# Fitting a nanobody to a ribonuclease P protein

How can a binder grip a surface crowded with positive charges that also exposes hydrophobic side chains? That is the problem posed by this site on the ribonuclease P protein component of a Flavobacteriales bacterium. All structures and binding outcomes here come from computation, and none from measurement.

Target: MFSFHKQERLNNKKRINKLFRSGKFFSQEPFQIYWLETKQEKNIIELLVSVPKKNIKFAVNRNIIKRMVKEAYRLNKKALQEQVNREKKSFSVAIIYMNNKIPSYLYVEKKIKLILERFTTII

Starting nanobody: QVQLQESGGGLVQAGGSLRLSCKASGILLSLYENTWYRQAPGKERELVALIDIKGDAGTVDSVKGRFTISRDNVQNTVYLEMNNLKPEDTAVYYCNARNEARDEDYWGQGTQVTVSS

Backbone model:
């Protein structure tokens, strides 16, 4: 039910580099978001979730935050995925956690919903 | 086939303790990231605790100091020790075993925890 499908993972080194070099960005506290339209055969969003070590010291805590973000994304991505499919577009997206404290899941989900709603208006 | 079976739930008074177990068959839990989730009535499912493949454990802030996740590789079981329970901890608790590199994601059916005042 809450699987993060392999095709939705942004792990290609060249695409990651291009995203940060050439992508557009906005902020939605506690996150900073980069995105870039890409040319791929599938109409898909590839997602990278980043929790910088400078912000969250211990790896297990970074993993907890990454899981919260990925879960919020999976529960709320349907409308955005349908739009991307209809418009036959593909994107690379990075969501970066900028705070130094572990957030509640409810707070994360609230902010992820706002991010996804904003994506539907700007793409 | 892979099965995760939760046990140890029940009714407990506030301030009490419970130990949840999640026993796996068909996989070795030590090869997976293991998590406990909970879902209260009318609310979204939320992550509670995580133990990674290396065995490093953590919890969300709302249960920090009260809940501990651990794994016994011999018994192939993940535990959630819950102390100083509060009525807001009332939920169905689910265990999850996930390996993103293998595209594997397994869930148990859940065990009810009810904390009365």
């Amino acid at each position: 039910m809450f699987s993060f499908h392999k095709q939705e993972r942004l792990n290609n080194k060249k695409r990651i580099n291009k995203l940060f070099r050439s992508g557009k960005f906005f902020s939605q506290e506690p996150f900073q978001i980069y995105w870039l339209e890409t040319k791929q055969e599938k109409n898909i969003i590839e997602l990278l979730v980043s929790v910088p070590k400078k912000n969250i010291k211990f790896a297990v805590n970074r993993n907890i935050i990454k899981r919260m973000v990925k879960e919020a994304y999976r529960l709320n991505k349907k409308a955005l995925q349908e739009q991307v499919n209809r418009e036959k577009k593909s994107f690379s997206v990075a969501i970066i956690y900028m705070n130094n404290k572990i957030p509640s899941y409810l707070y994360v989900e609230k902010k992820i919903k706002l991010i996804l709603e904003r994506f539907t208006t700007i793409i | 086939q892979v099965q995760l079976q939760e046990s140890g739930g029940g009714l407990v008074q506030a301030g009490g303790s419970l130990r949840l177990s999640c026993k796996a068959s068909g996989i070795l839990l030590s090869l997976y990231e293991n998590t406990w989730y909970r879902q209260a009535p009318g609310k979204e499912r939320e992550l509670v605790a995580l133990i990674d493949i290396k065995g490093d454990a953590g919890t969300v802030d709302s249960v920090k100091g009260r809940f501990t996740i651990s794994r016994d590789n011999v018994q192939n079981t993940v535990y959630l020790e819950m102390n100083n329970l509060k009525p807001e901890d009332t939920a169905v608790y689910y265990c999850n075993a996930r390996n993103e590199a293998r595209d594997e994601d397994y869930w148990g059916q859940g065990t009810q925890v009810t904390v009365s005042s």

Numbering runs sequentially along each chain, not by an antibody scheme. Residues belong to the nanobody unless marked as the target's. Each trial modifies the reference, the best design so far.

## Trial 1: D103E

Q: What does lengthening this CDR3 acid do?

A: Expect about the same binding. D103 only grazes the target, whereas glutamate rests against target K6 and hydrogen-bonds to its backbone. Elsewhere, E33 and Y37 gain hydrogen bonds, but E100 loses its salt bridge to target R67, so the changes may cancel. The reference stays.

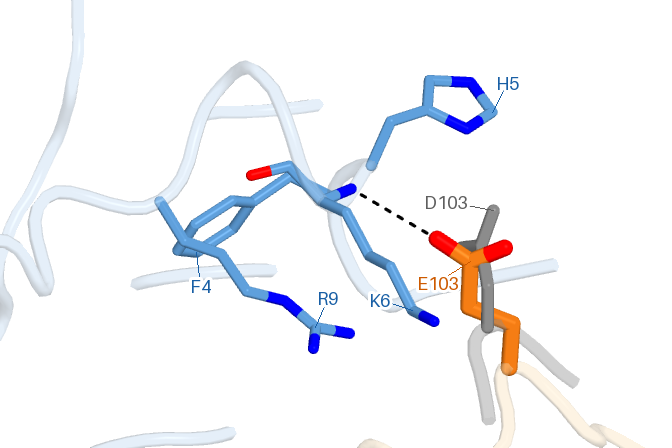
D103E near target F4, H5, K6 and R9, with the old side chain gray, the new one orange and target residues blue. Here and below, any dashes link polar atoms that lie close in one sampled model; the discussion ignores those that don't recur across predictions.

## Trial 2: D56N/D105R

Q: What if a CDR2 acid turns neutral and a CDR3 acid turns positive?

A: The variant is expected to be a much weaker binder. D56 only brushes target V60, D105 has no lasting contact, and the variant cannot be placed reliably. Losing negative charge may hurt against this basic surface.

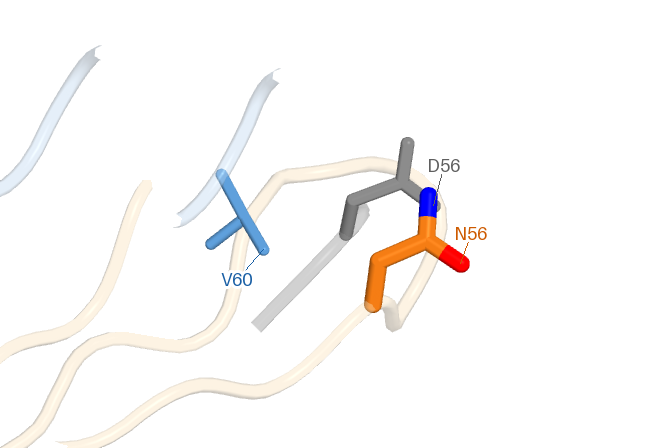
D56N beside target V60.

## Trial 3: D52E/D103W

Q: How does a longer CDR2 acid fare alongside a CDR3 tryptophan?

A: A far weaker binder is predicted. Both aspartates touch the target lightly, and no dependable arrangement emerges without them. Tryptophan may suit target K6 and R9 poorly, but either substitution could be responsible.

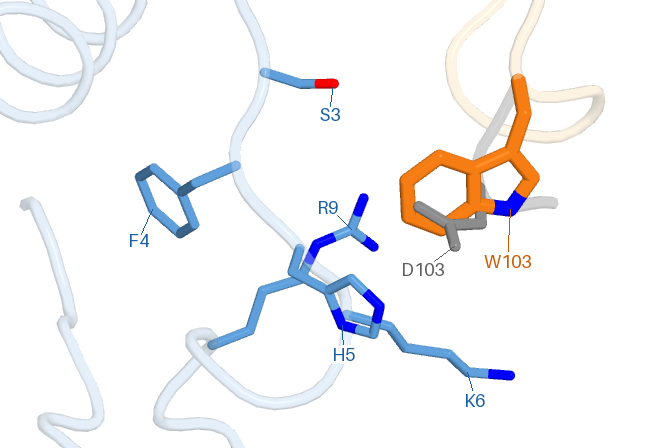
D103W with target S3, F4, H5, K6 and R9.

## Trial 4: D105T

Q: What happens with threonine at this CDR3 position?

A: This alone is expected to make a much weaker binder. The complex becomes uncertain, although D105 has no steady partner to lose. Its charge may attract the target from a distance, or it may help shape the loop.

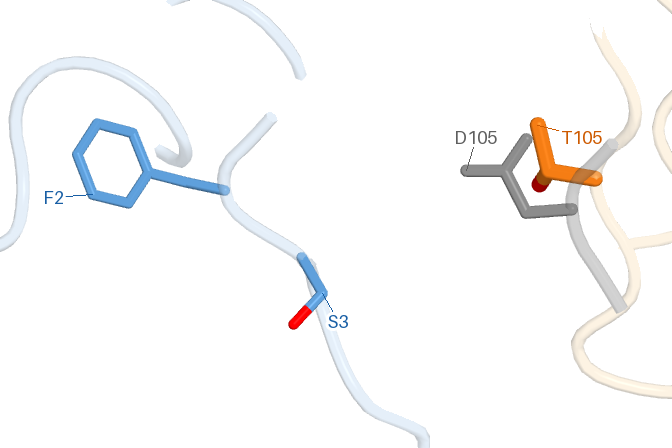
D105T near target F2 and S3.

## Trial 5: G58W/D105T

Q: And if a CDR2 tryptophan accompanies that threonine?

A: Predicted binding is far weaker, with no clear binding geometry. G58 lies lightly against target V60 and I64, where tryptophan might not fit. Since D105T is damaging by itself, the tryptophan's effect is unknown.

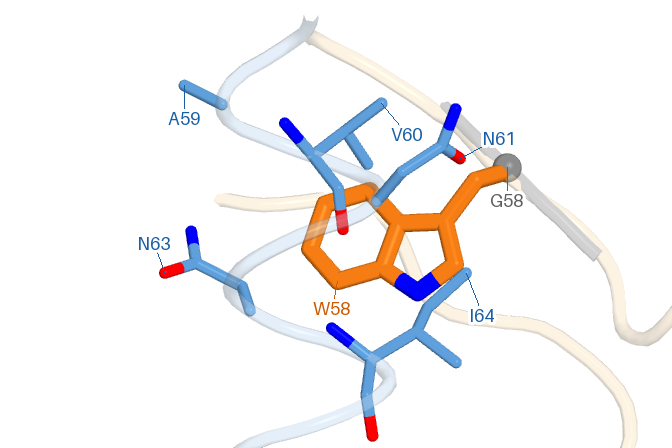
G58W laid onto the earlier design's pose, with target A59, V60, N61, N63 and I64.

## Trial 6: E100D/D105N

Q: What follows from shortening one CDR3 acid and neutralizing another?

A: A much weaker binder is expected. In the reference, E100 forms salt bridges with target R67, K70 and R74; the variant has no trustworthy placement. Aspartate may fall short of those partners, though losing D105 could suffice.

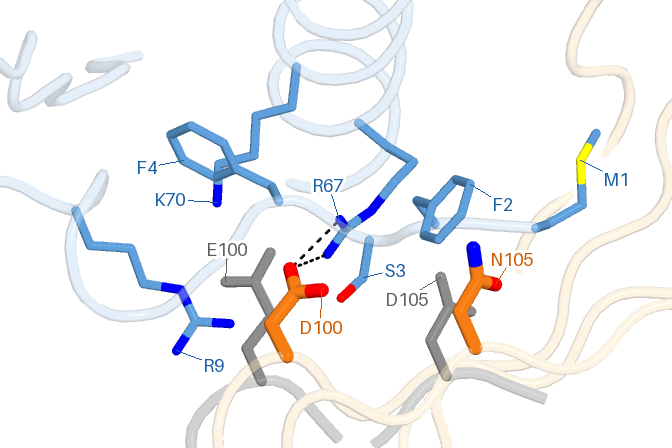
E100D/D105N with target F2, F4, R9, R67 and K70.

## Trial 7: L50F/T59I

Q: How do larger hydrophobic side chains fare in CDR2?

A: The pair is expected to bind far more weakly. L50 nestles against target N63 and I64, while T59 skims target I64 and I102. The variant finds no convincing fit, perhaps through crowding, but neither substitution is isolated.

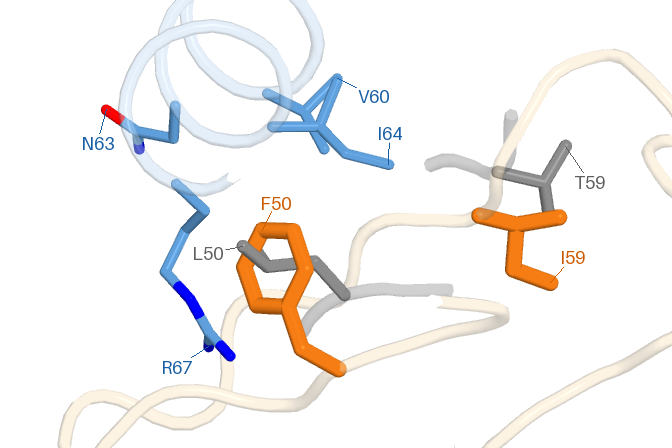
L50F/T59I with target V60, N63, I64 and R67.

## Trial 8: R98K

Q: What does exchanging one CDR3 base for another do?

A: It gives what is expected to be a weaker binder. R98 lies against target R67 despite repulsion from it and target R74. Lysine, whose placement is uncertain, keeps the charge and may pack less well.

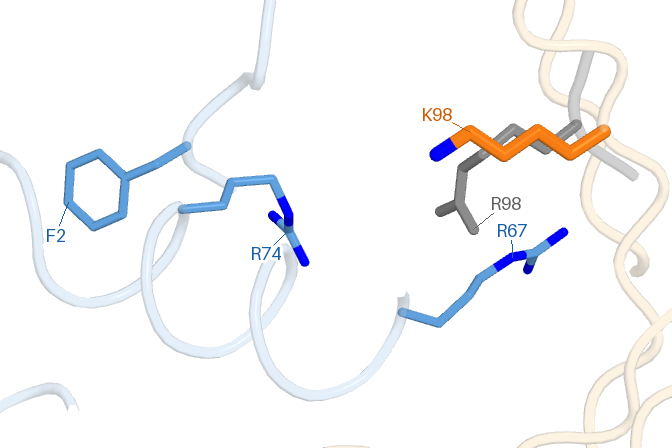
R98K with target F2, R67 and R74.

## Trial 9: I53T

Q: What if a CDR2 isoleucine becomes smaller and polar?

A: The variant is expected to be a stronger binder and becomes the reference. Neither side chain holds a target contact, so the effect is presumably indirect. T35 and Y37 gain hydrogen bonds to target R67, E100 loses its salt bridge there, and E44 no longer sits close to the like-charged target E109.

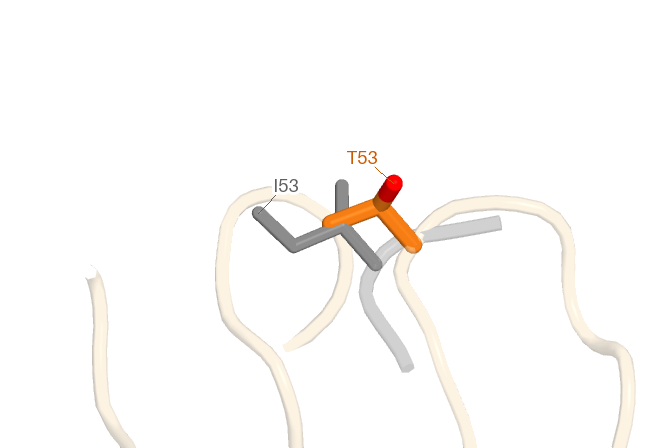
I53T, with no target residue close enough to be drawn.

## Trial 10: G58A

Q: What does an added methyl group do in CDR2?

A: A weaker binder is expected, so the I53T reference stands. Alanine packs against target V60 and I64, which glycine only grazes, while Y37 and D52 also gain packing. These contacts do not explain the loss.

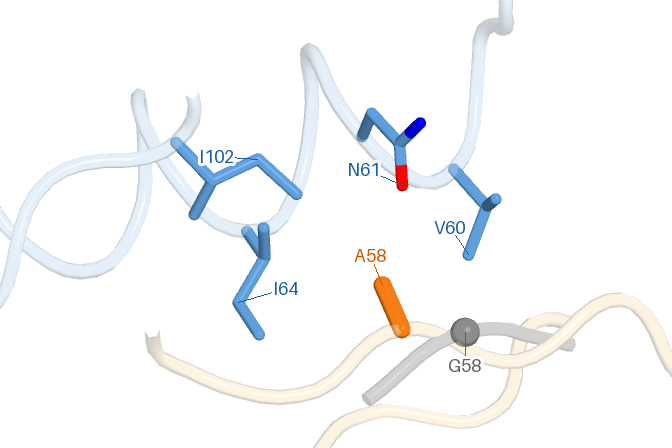
G58A with target V60, N61, I64 and I102.

## Trial 11: T35V/E100Y

Q: How do valine in CDR1 and tyrosine in CDR3 fare together?

A: Binding is predicted to be much weaker, and the complex is poorly defined. Valine lacks the hydroxyl that T35 offers target R67, and tyrosine cannot replace E100's salt bridge to target K70. Either loss could matter.

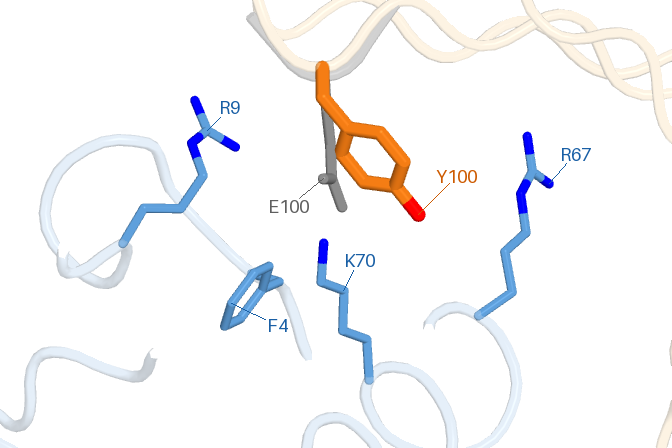
E100Y laid onto the earlier design's pose, with target F4, R9, R67 and K70.

## Trial 12: T35Y/A101Y

Q: What about tyrosines in both CDR1 and CDR3?

A: This variant is expected to be a far weaker binder. T35 hydrogen-bonds to target R67, while A101 has no regular partner. Either ring might crowd the interface, but no reliable structure shows how.

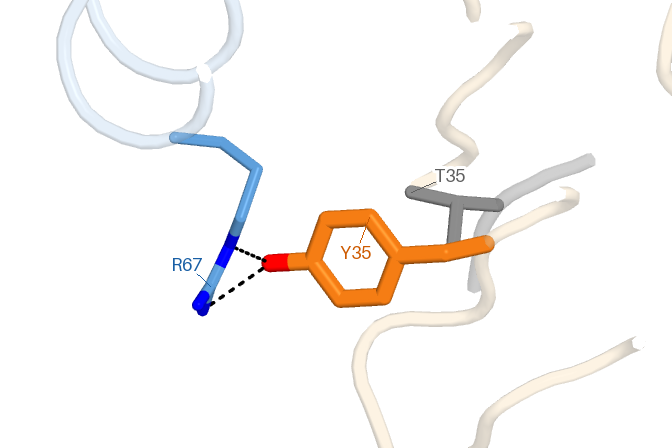
T35Y beside target R67.

## Trial 13: A57G/G58A/D103E

Q: What happens when two earlier substitutions join a new CDR2 glycine?

A: Together they are expected to make a stronger binder, and all three enter the reference. G57, like A57, just brushes target V60. A58 packs against target V60 and I64. E103 hydrogen-bonds to target K6's backbone and forms a salt bridge with target R9. Neither G58A nor D103E helped alone; glycine may let CDR2 accommodate A58, but A57G is never tested separately.

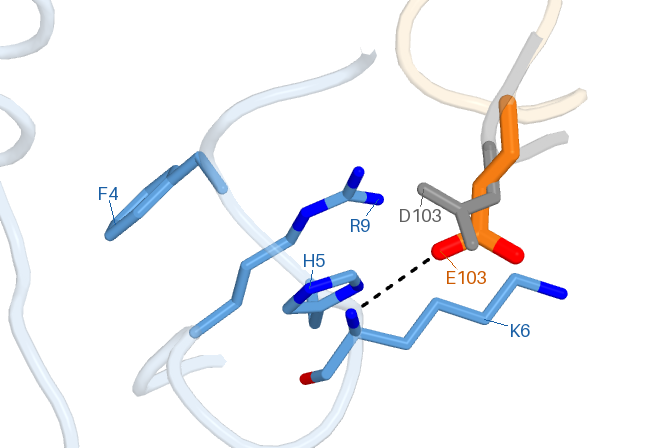
D103E with target F4, H5, K6 and R9.

## Trial 14: N96R/R98L

Q: What if CDR3's arginine moves two places, leaving leucine behind?

A: The expected result is a stronger binder, which becomes the reference. R96 gives up asparagine's hydrogen bond to target R67 and forms a salt bridge with target E71, though it lies near target R67 and R74. L98 keeps the packing against target R67 without a like charge. E100 regains its salt bridge to that arginine, while T35 and Y37 lose their hydrogen bonds to it. Better charge placement plausibly explains the pair's gain.

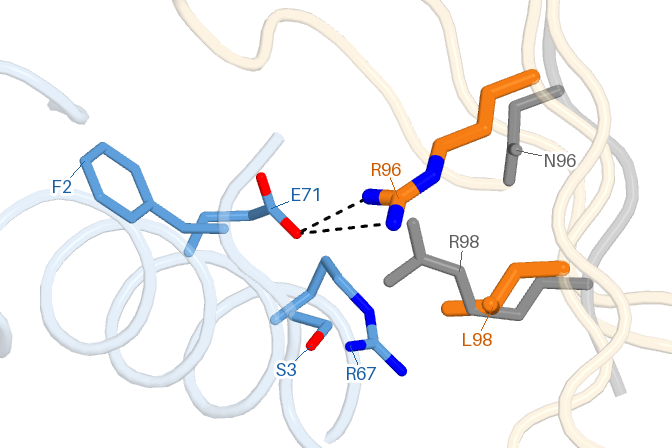
N96R/R98L with target F2, S3, R67 and E71.

## Trial 15: G57V/L98W

Q: How does extra bulk in CDR2 and CDR3 fare?

A: Expect a much weaker binder, with no settled orientation. G57 barely meets target V60, and L98 leans on target R67. Valine may restrict the loop, or tryptophan may be too large.

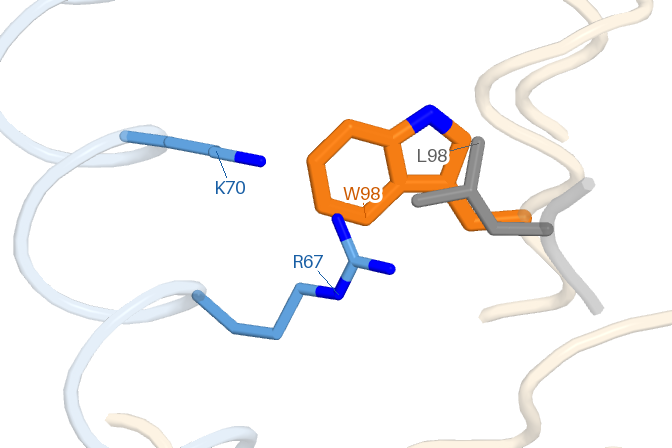
L98W with target R67 and K70.

## Trial 16: E33L

Q: What if a CDR1 acid becomes hydrophobic?

A: Far weaker binding is predicted. E33 forms a salt bridge with target R67, which leucine cannot do, and the modelled complex becomes unreliable. That charge pair probably anchors the interface.

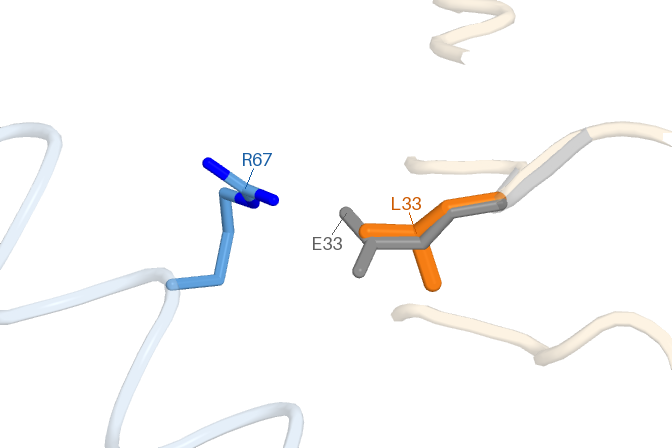
E33L laid onto the earlier design's pose, beside target R67.

## Trial 17: E100Q

Q: What does swapping this CDR3 acid for its amide do?

A: The variant is expected to be a much weaker binder. E100 forms salt bridges with target R67 and K70 and a backbone hydrogen bond to target R9. Glutamine is similar in size yet yields no credible complex, suggesting that the charge matters.

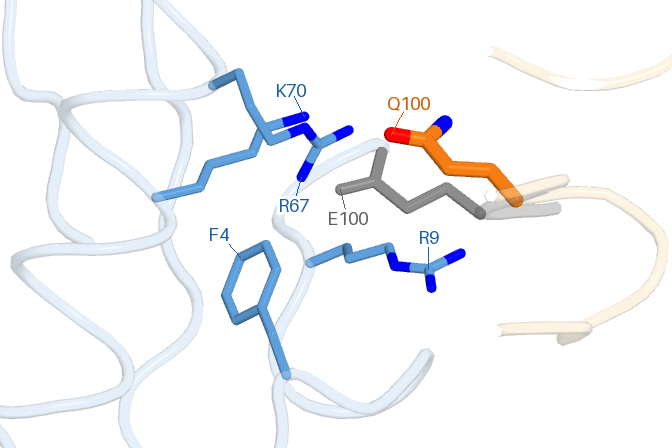
E100Q laid onto the earlier design's pose, with target F4, R9, R67 and K70.

## The resulting design

The best design carries I53T/A57G/G58A/N96R/R98L/D103E. It is expected to be a much stronger binder than the start, and its interface is modelled with confidence.

Final nanobody: QVQLQESGGGLVQAGGSLRLSCKASGILLSLYENTWYRQAPGKERELVALIDTKGDGATVDSVKGRFTISRDNVQNTVYLEMNNLKPEDTAVYYCRALNEAREEDYWGQGTQVTVSS

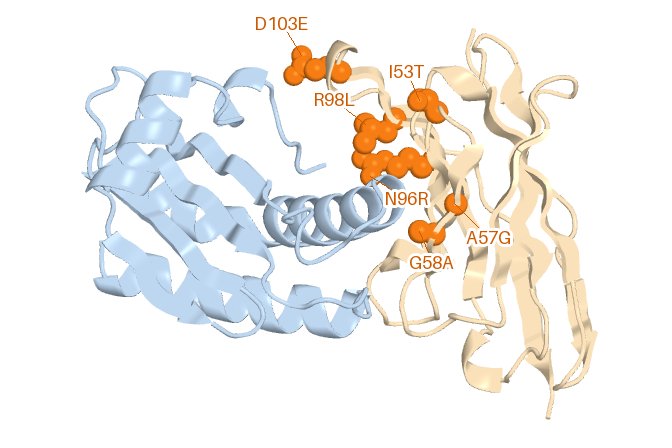
The final complex, with the target pale blue, the nanobody pale orange and side chains that differ from the start as orange spheres.

## What this target wants

The predictions favor glutamates at 33 and 100, both pairing with target R67 and the latter also with target K70. They favor keeping D105 and having T53, although neither shows a steady contact. Arginine at 96, reaching target E71, is favored together with leucine at 98, against target R67.

Aliphatic side chains cover the hydrophobic patch: L47, L50, A58 and the nanobody's V60 all meet target I64, with L47 and V60 also reaching target M68. A58 is favored only in company with G57 and E103, which holds target K6's backbone.

The predictions argue against removing the charge at 33, 100 or 105, and against lysine at 98. Every variant with a new aromatic ring also fares poorly, though each carries another substitution that could account for it.